# Minibinder mutations against a Bacteroidota protein-tyrosine-phosphatase

The target was a protein-tyrosine-phosphatase from Bacteroidota, or possibly one domain of it.

Target sequence: MKVLFVCLGNICRSPLAEAIFKEKLRQRGLAKNYVADSCGTSNYNLGDDPDPRTIRSARKNDIPIQHIARQLRDADFEEFDLILAMDANNLRNIQSRTRPEGRSKVKLMRSYDPSGEGDVPDPYYGNEKDFDEVFEILERSVENLIEQLTKTRAKS

Starting binder: QLPKGKFPSEEELEQFYRDHLDRMANKFGVEEIDEDRPPASFNEAQRKAFEELLEYRERKLAELRR

Modelled complex:
Amino acid sequence: MKVLFVCLGNICRSPLAEAIFKEKLRQRGLAKNYVADSCGTSNYNLGDDPDPRTIRSARKNDIPIQHIARQLRDADFEEFDLILAMDANNLRNIQSRTRPEGRSKVKLMRSYDPSGEGDVPDPYYGNEKDFDEVFEILERSVENLIEQLTKTRAKS
Amino acid sequence: QLPKGKFPSEEELEQFYRDHLDRMANKFGVEEIDEDRPPASFNEAQRKAFEELLEYRERKLAELRR
């Protein structure tokens, strides 16, 4: 199962989602069954590490994070089974690049949030509280995602 | 974490600037932000964020025009 997390710049939200997903799978002994990556809809931060505030948020929660920002590629639609947009703007951008038959694999990250749907808010112009909120939203959304993925695999 | 290198063109710099204005507008709860001046409703910190982004854009534009 291959999962791709997508935001605008690939420095604040999507690399954190990827890191949380990988760590939760490692803790469950399922790391070998999944491939995860993240990318941006833009080229603004190509080659960058995650935002220092994102790195601090991950470290506070004992989540290893290491990523180099990259842009969404056409090949990603063939390689990945599930593509998760952080917000509605990201979703629209991704869908504009997808052939109609590939659109069923593109979903909002918070469609897995048991506390309510919506956007993972963009923390870039925010403060530490905004980065903490993003972590909490991603943590619970990714947890529920993994529960659904493992339940689906058990049935198939 | 603003890009440090040269932009490929003025068009790409302007698209970057507009995207950042949109991110700022969404975060600060305004419908849109004029490219040249901050909304009157911005507090001191919000105005500073706008001025830093505008200064960055002007610096990068000058680099392209050399």

All structures and binding outcomes here are predictions drawn from modelled interfaces, and none was measured.

Round 1. K27A, in the binder's first helix, came out ahead of the starting design in the prediction and became the incumbent. Lys27 had lain against the target's Tyr125 and Gly126 and formed a salt bridge with its Asp130, whereas alanine kept only the Tyr125 contact. These losses do not explain the gain, though an exposed salt bridge may repay little of the cost of ordering a long, flexible side chain.

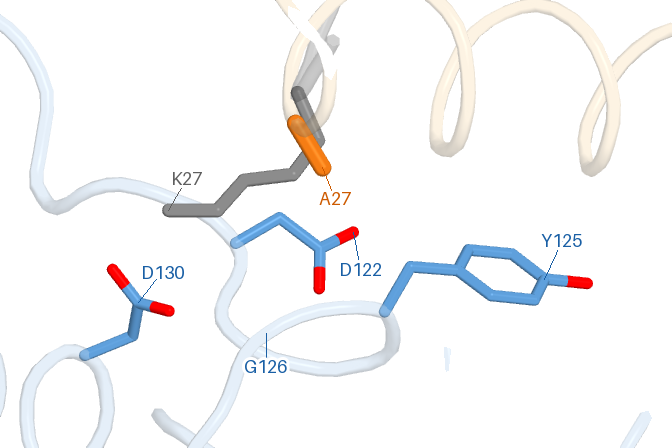
K27A, with the old side chain in gray, the new one in orange, and target residues Asp122, Tyr125, Gly126 and Asp130 in blue. Throughout, dashed lines are the polar contacts of just the one model drawn; the description keeps to bonds found in a majority of the models.

Round 2. With P3I, predicted affinity fell, and the incumbent stayed. Pro3, in the binder's N-terminal loop, had rested on target Tyr44, which isoleucine only grazed. Binder Gln1 also lost its contact with target Ile11 and its hydrogen bond to the backbone of target Asp49. Proline's rigid ring may have helped position the loop.

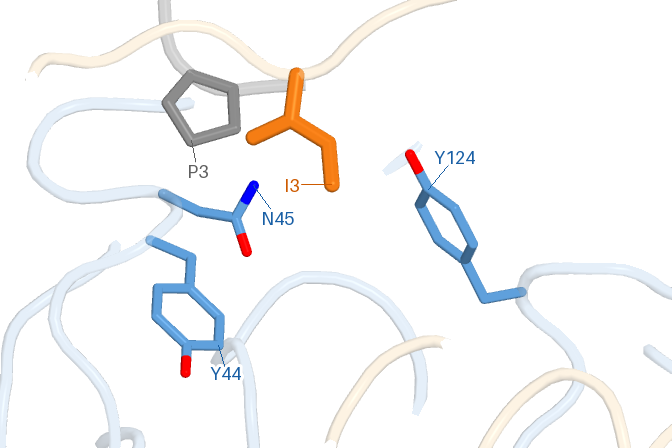
P3I with target residues Tyr44, Asn45 and Tyr124.

Round 3. Q1V+P3I+H20F was predicted to be severely damaging and was dropped. The variant could not be placed reliably on the target, so its contacts were unknown. In the incumbent, Gln1 had hydrogen-bonded to the target's Asn45, Asp49 and Tyr124, while His20, in the first helix, had sat against target Tyr124 and Tyr125 and hydrogen-bonded to the latter. A phenylalanine ring cannot make that bond, but its share of the loss was not isolated.

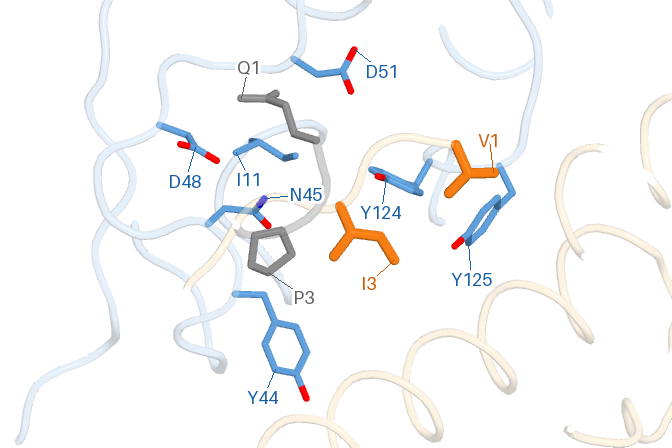
Q1V and P3I laid onto the earlier design's pose, with target residues including Ile11, Tyr44, Asn45 and Tyr124.

Round 4. F16N+R23Q+A27P, all in the first helix, came out far behind in the prediction, with no dependable binding geometry. The incumbent's Phe16 had leaned on target Tyr44, its Arg23 had formed a salt bridge with target Asp122, and its Ala27 had touched target Tyr125. Losing an aromatic ring, removing a charge and putting proline into a helix could each have contributed.

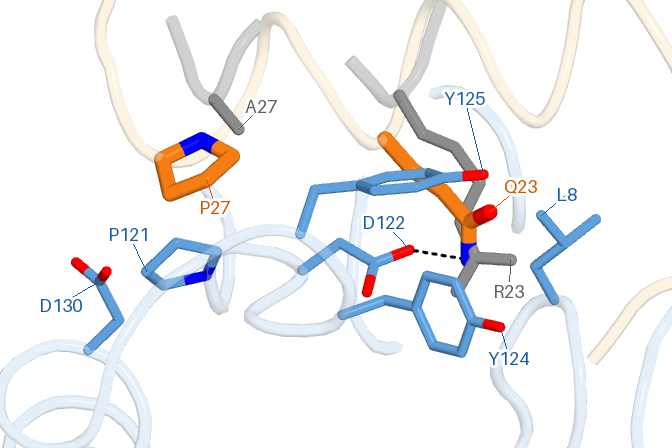
R23Q and A27P with target residues including Leu8, Asp122, Tyr124 and Tyr125.

Round 5. F28Y was predicted to be tolerated, leaving the interface about as good as before, and was not carried forward. The ring at this first-helix position still met target Tyr125, and the new hydroxyl hydrogen-bonded to that residue's backbone. The bond may only have paid for taking the hydroxyl out of water.

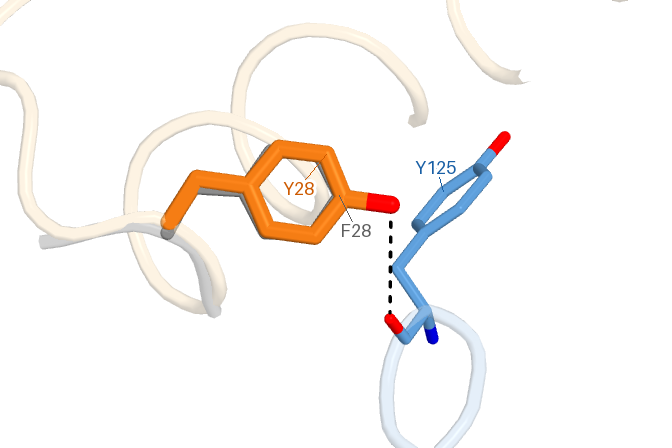
F28Y with the target's Tyr125.

Round 6. The modelled interface deteriorated sharply with P3G+D19E+M24R, and the incumbent stood. Binder Pro3 and Asp19 had both contacted target Tyr44, the aspartate with a hydrogen bond, and binder Met24 had lain against target Tyr125. The variant had no trustworthy placement to compare. A looser loop, a longer acid and a charge in place of a hydrophobic contact were all possible causes.

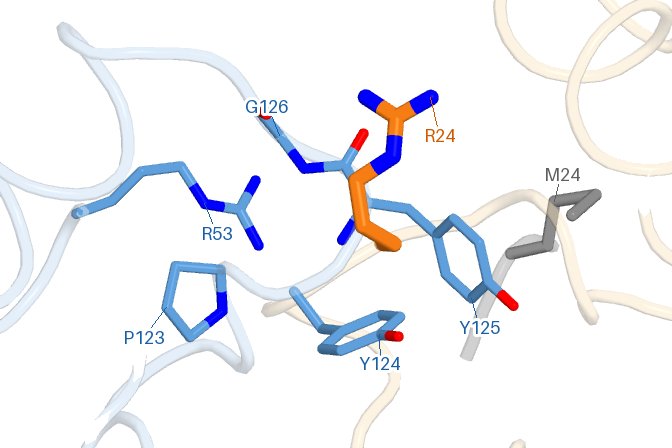
M24R laid onto the earlier design's pose, with target residues Arg53, Pro123, Tyr124, Tyr125 and Gly126.

Round 7. Q1R+L2K+Q15I was expected to reduce affinity greatly and was discarded. Of the binder residues replaced, only Gln1 had been well engaged, while Leu2 had just brushed target Tyr124 and Gln15 target Tyr44. The added positive charge at the N-terminus might have been unfavorable, but the modelled complex was too uncertain to show a cause.

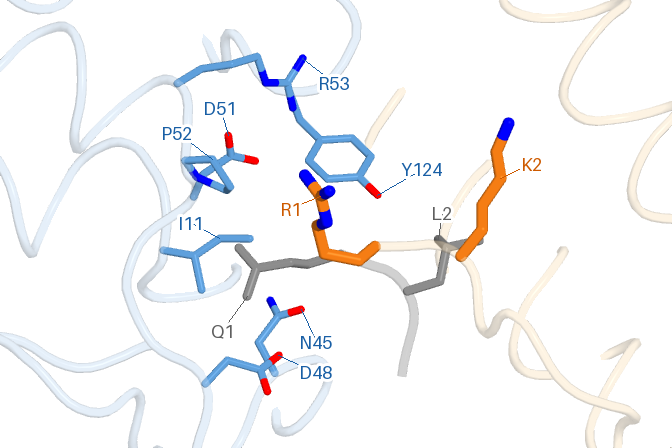
Q1R and L2K with target residues including Ile11, Asn45, Arg53 and Tyr124.

Round 8. Predicted affinity fell steeply with L2G+M24G+L53P, which was not kept. No reliable bound arrangement emerged. Glycine removed the Met24 side chain that had met target Tyr125, and proline replaced a second-helix leucine that had scarcely reached the same tyrosine. Both residues tend to destabilize helices, so the binder's fold may have suffered along with its interface.

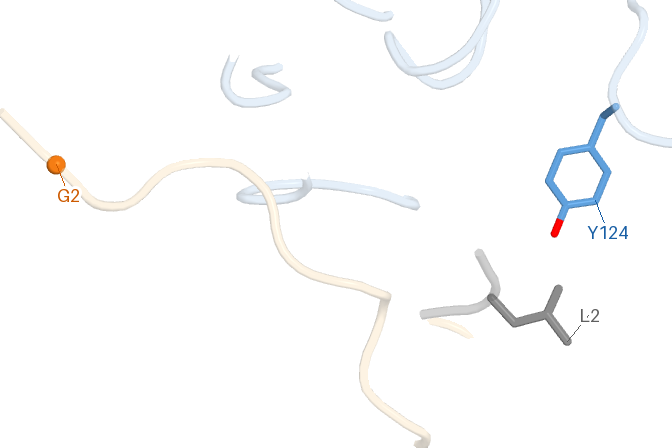
L2G laid onto the earlier design's pose, with target Tyr124.

Round 9. G5M+A25R+D34P improved the modelled interface and became the incumbent, retaining K27A. In the N-terminal loop, Met5 settled against target Tyr44, where glycine had made no lasting contact. Binder positions 25 and 34 had no steady contact before or after. Elsewhere, binder Asp22 gained a hydrogen bond to target Asn89, and Gln1 let go of target Ile11, Asn45 and Asp49. Added hydrophobic cover on Tyr44 was a plausible source of the gain, although indirect effects of the other two mutations could not be excluded.

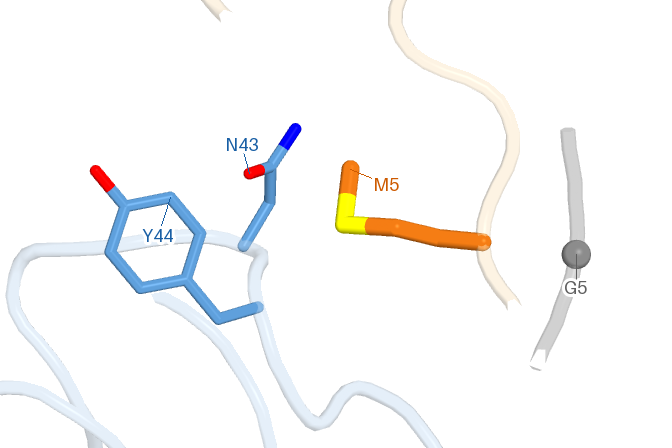
G5M with target residues Asn43 and Tyr44.

Round 10. With P8R+N26Q+E31R, predicted affinity rose, and all three mutations joined the incumbent. None of the old residues had held a steady contact, and the new ones did little more: Arg8 skimmed target Asn43, Gln26 skimmed target Pro121 and Asp122, and Arg31 remained unengaged. The clearest change was a new hydrogen bond from the binder's unmutated Glu12 to target Asn43, which suggested an indirect benefit.

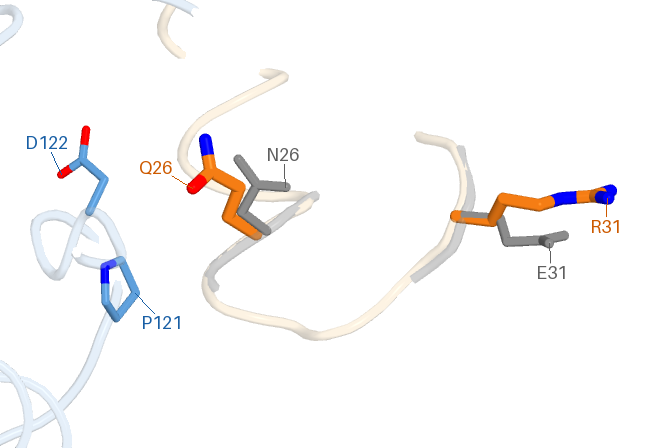
N26Q and E31R with target residues Pro121 and Asp122.

Round 11. E12D+M24L+A49F came out behind the incumbent in the prediction. Asp12, one carbon shorter than glutamate, no longer hydrogen-bonded to target Asn43. Leu24 kept its position's contact with target Tyr125, and Phe49 reached that ring from the second helix, but binder Phe28 lost its hold there. The extra bulk may simply have traded one contact for another while the hydrogen bond went unreplaced.

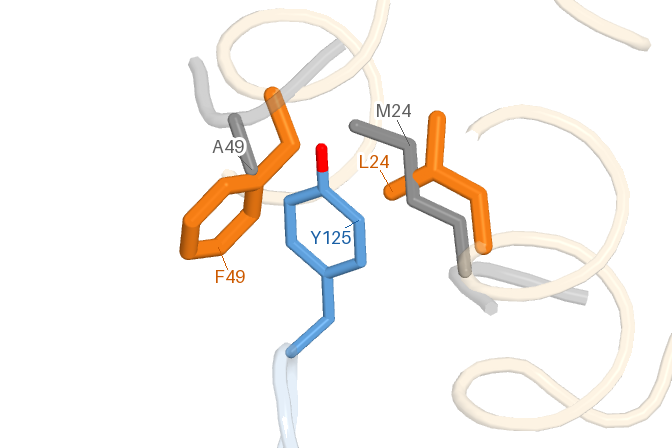
M24L and A49F with target Tyr125.

Round 12. M24Y+F28L+L53V was predicted to be highly damaging and was set aside. Binder Met24 and Phe28 had both pressed against target Tyr125, with Leu53 at the fringe. Enlarging one side chain while shrinking the others may have spoiled the fit around that ring, though the variant's position was too uncertain to confirm this.

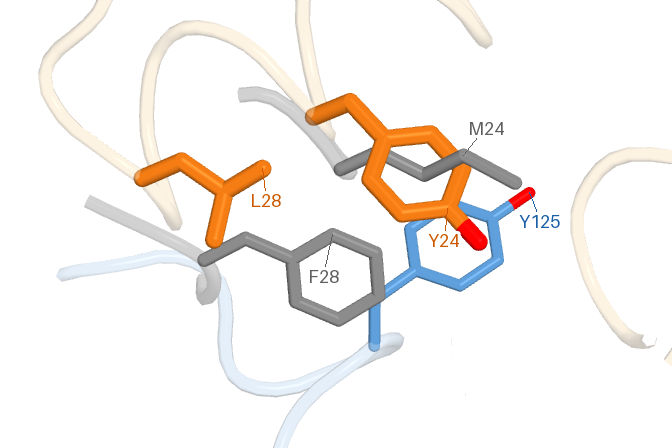
M24Y and F28L with the target's Tyr125.

Round 13. R23Y caused a large fall in predicted affinity, so arginine stayed. From the first helix, tyrosine touched the same target residues as arginine had, namely Leu8, Asp122, Tyr124 and Tyr125, but the salt bridge to Asp122 was gone. Because this mutation came alone, it pointed to charge pairing as the feature that an aromatic side chain could not replace.

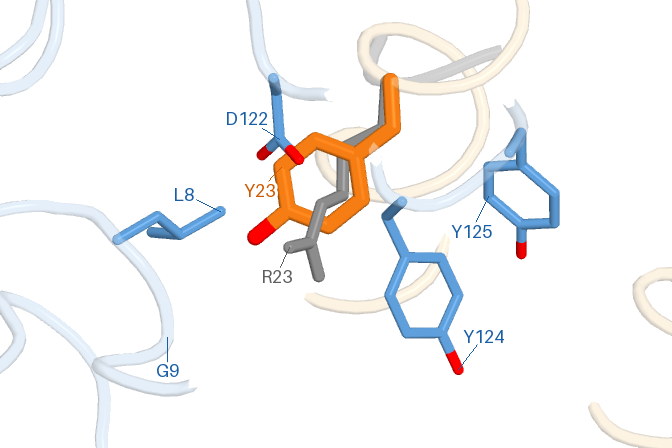
R23Y with target residues Leu8, Gly9, Asp122, Tyr124 and Tyr125.

Round 14. D19E was expected to reduce affinity and was not adopted. Glutamate still lay against target Leu8 and Tyr44 but lacked aspartate's hydrogen bond to the tyrosine. The backbone of binder Phe16 also lost its bond to Tyr44, and binder Arg23 fitted less closely against target Asp122. With the charge unchanged, the extra carbon probably put the carboxylate out of position.

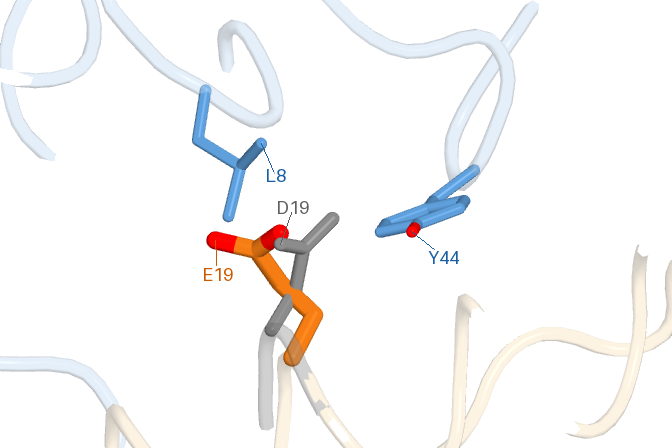
D19E with target residues Leu8 and Tyr44.

Round 15. With D19F, the modelled interface deteriorated greatly, and Asp19 was retained. The ring contacted target Leu8 and Tyr44 but could not supply the hydrogen bond. Binder Phe16 and Arg23 suffered the same losses as with glutamate, and binder Glu12 parted from target Asn43. A new contact between binder Ala49 and target Tyr125 did not compensate. Hydrophobic bulk appeared to be a poor substitute for a short hydrogen-bond acceptor.

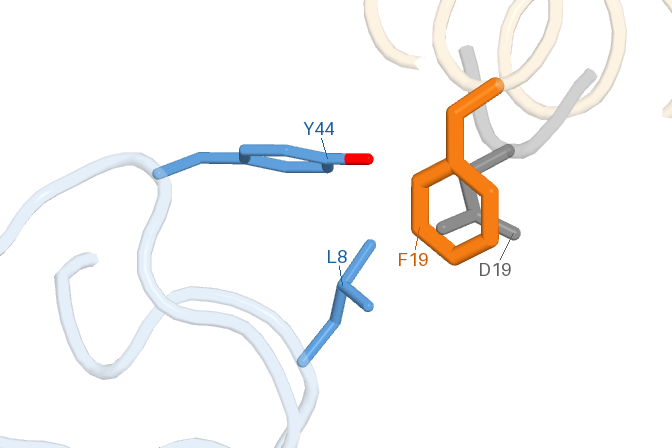
D19F with the target's Leu8 and Tyr44.

Round 16. P3F+D19V+H20W finished far behind the incumbent in the prediction. Phe3 only grazed target Tyr44 and Asn45, and Val19 kept its position's packing without the hydrogen bond to Tyr44. Trp20 preserved histidine's contacts, including the bond to target Tyr125, and also reached Tyr44. However, hydrogen bonds from binder Gln1, Glu12 and Phe16 to target Tyr124, Asn43 and Tyr44, respectively, disappeared. Losing Asp19 was a likely contributor, given the single mutations there, but the two new rings may have added to the cost.

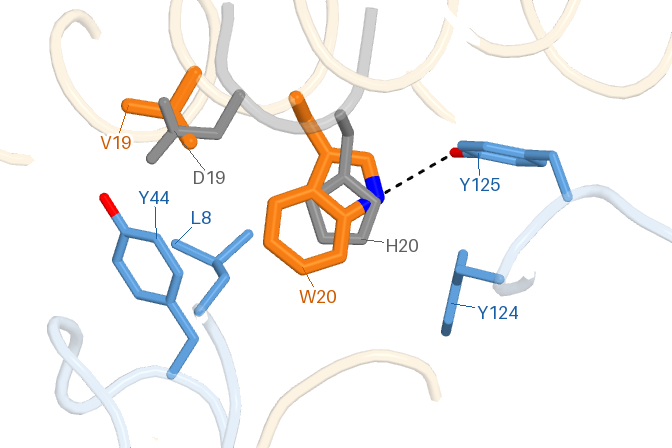
H20W and D19V with target residues Leu8, Tyr44, Tyr124 and Tyr125.

Round 17. Predicted affinity dropped heavily with F16M+R23F+A27N, leaving the incumbent in place. Met16 kept phenylalanine's interactions with target Tyr44. Asn27 added hydrogen bonds to the target backbone at Asp122, Tyr125 and Gly126, and binder Leu2 and Pro3 engaged target Tyr124 and Tyr44 more closely. Phe23, however, retained arginine's packing without its salt bridge to target Asp122. By analogy with R23Y, that loss probably outweighed the additions.

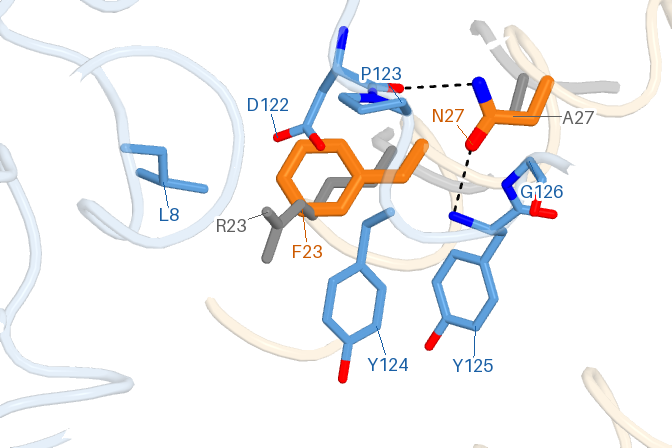
R23F and A27N with target residues Leu8, Asp122, Pro123, Tyr124, Tyr125 and Gly126.

Round 18. L2F+R8V+E12R was predicted to be damaging and was not kept. Phe2, like leucine, hardly reached target Tyr124 and Tyr125. Val8 and Arg12 both lost touch with target Asn43, removing the hydrogen bond that Glu12 had made. Binder Met5 also left target Tyr44, and binder Asp19 left target Leu8, although Pro3 and Ala49 moved onto the target's Tyr44 and Tyr125. The result fitted a role for Glu12 without isolating it.

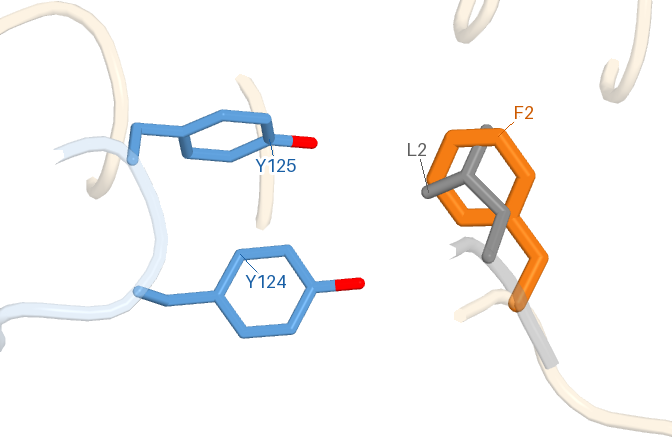
L2F with target residues Tyr124 and Tyr125.

Round 19. R8H+Q15V+D19W was expected to reduce affinity by a wide margin, and the incumbent remained. His8 gave up arginine's faint contact with target Asn43, while Val15 stayed at the edge of target Tyr44. Trp19 lay against target Leu8 and Tyr44 with no hydrogen bond. The resemblance to D19F made position 19 the likeliest cause.

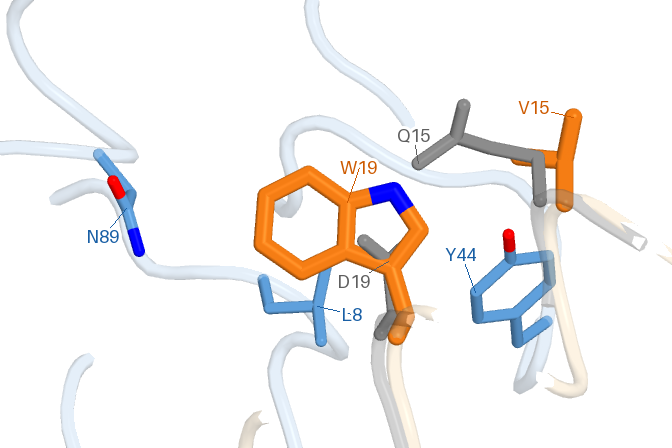
D19W and Q15V with target residues Leu8, Tyr44 and Asn89.

The best design overall was the incumbent from round 10, carrying G5M+P8R+A25R+N26Q+K27A+E31R+D34P. It came out far ahead of the starting design in the prediction, and its interface was modelled with confidence.

Final binder: QLPKMKFRSEEELEQFYRDHLDRMRQAFGVREIPEDRPPASFNEAQRKAFEELLEYRERKLAELRR

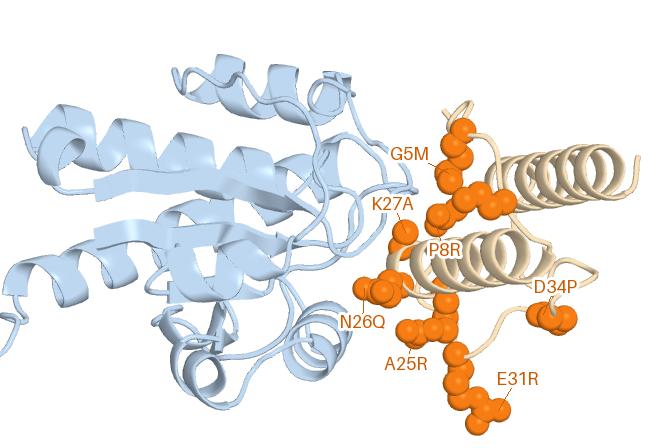
The whole final complex, with the target in pale blue, the binder in pale orange, and side chains that differ from the start as orange spheres.

The predictions favored a binder whose first helix lay across the target loops bearing Leu8, Tyr44 and Asp122 to Tyr125. The firmest preferences, each supported by single mutations, were at binder positions 19 and 23. Position 19 called for aspartate, a short acceptor that hydrogen-bonded to target Tyr44. Position 23 called for arginine, which combined packing against target Leu8, Tyr124 and Tyr125 with a salt bridge to Asp122. A longer acid or a hydrophobic residue at 19, or an aromatic one at 23, could keep the packing, yet every such variant fell behind.

Around target Tyr125, the favored binder had a hydrogen-bonding ring at His20, a flexible hydrophobic chain at Met24, alanine in preference to lysine at 27, and either phenylalanine or tyrosine at 28. Hydrophobic Met5 and Phe16 covered target Tyr44. The binder's acidic Glu12 and Asp22 hydrogen-bonded to target Asn43 and Asn89, and its Gln1 backbone to target Tyr124. The evidence for binder positions 1, 5, 12, 16, 20 and 24 was weaker, since they were changed only in combination, and position 22 was never varied.

The predictions disfavored combinations that put proline or glycine into the helices or reshaped several side chains around target Tyr125 at once. Above all, they favored preserving the polar interactions of binder Asp19 and Arg23, whose loss was never made good by extra contacts elsewhere.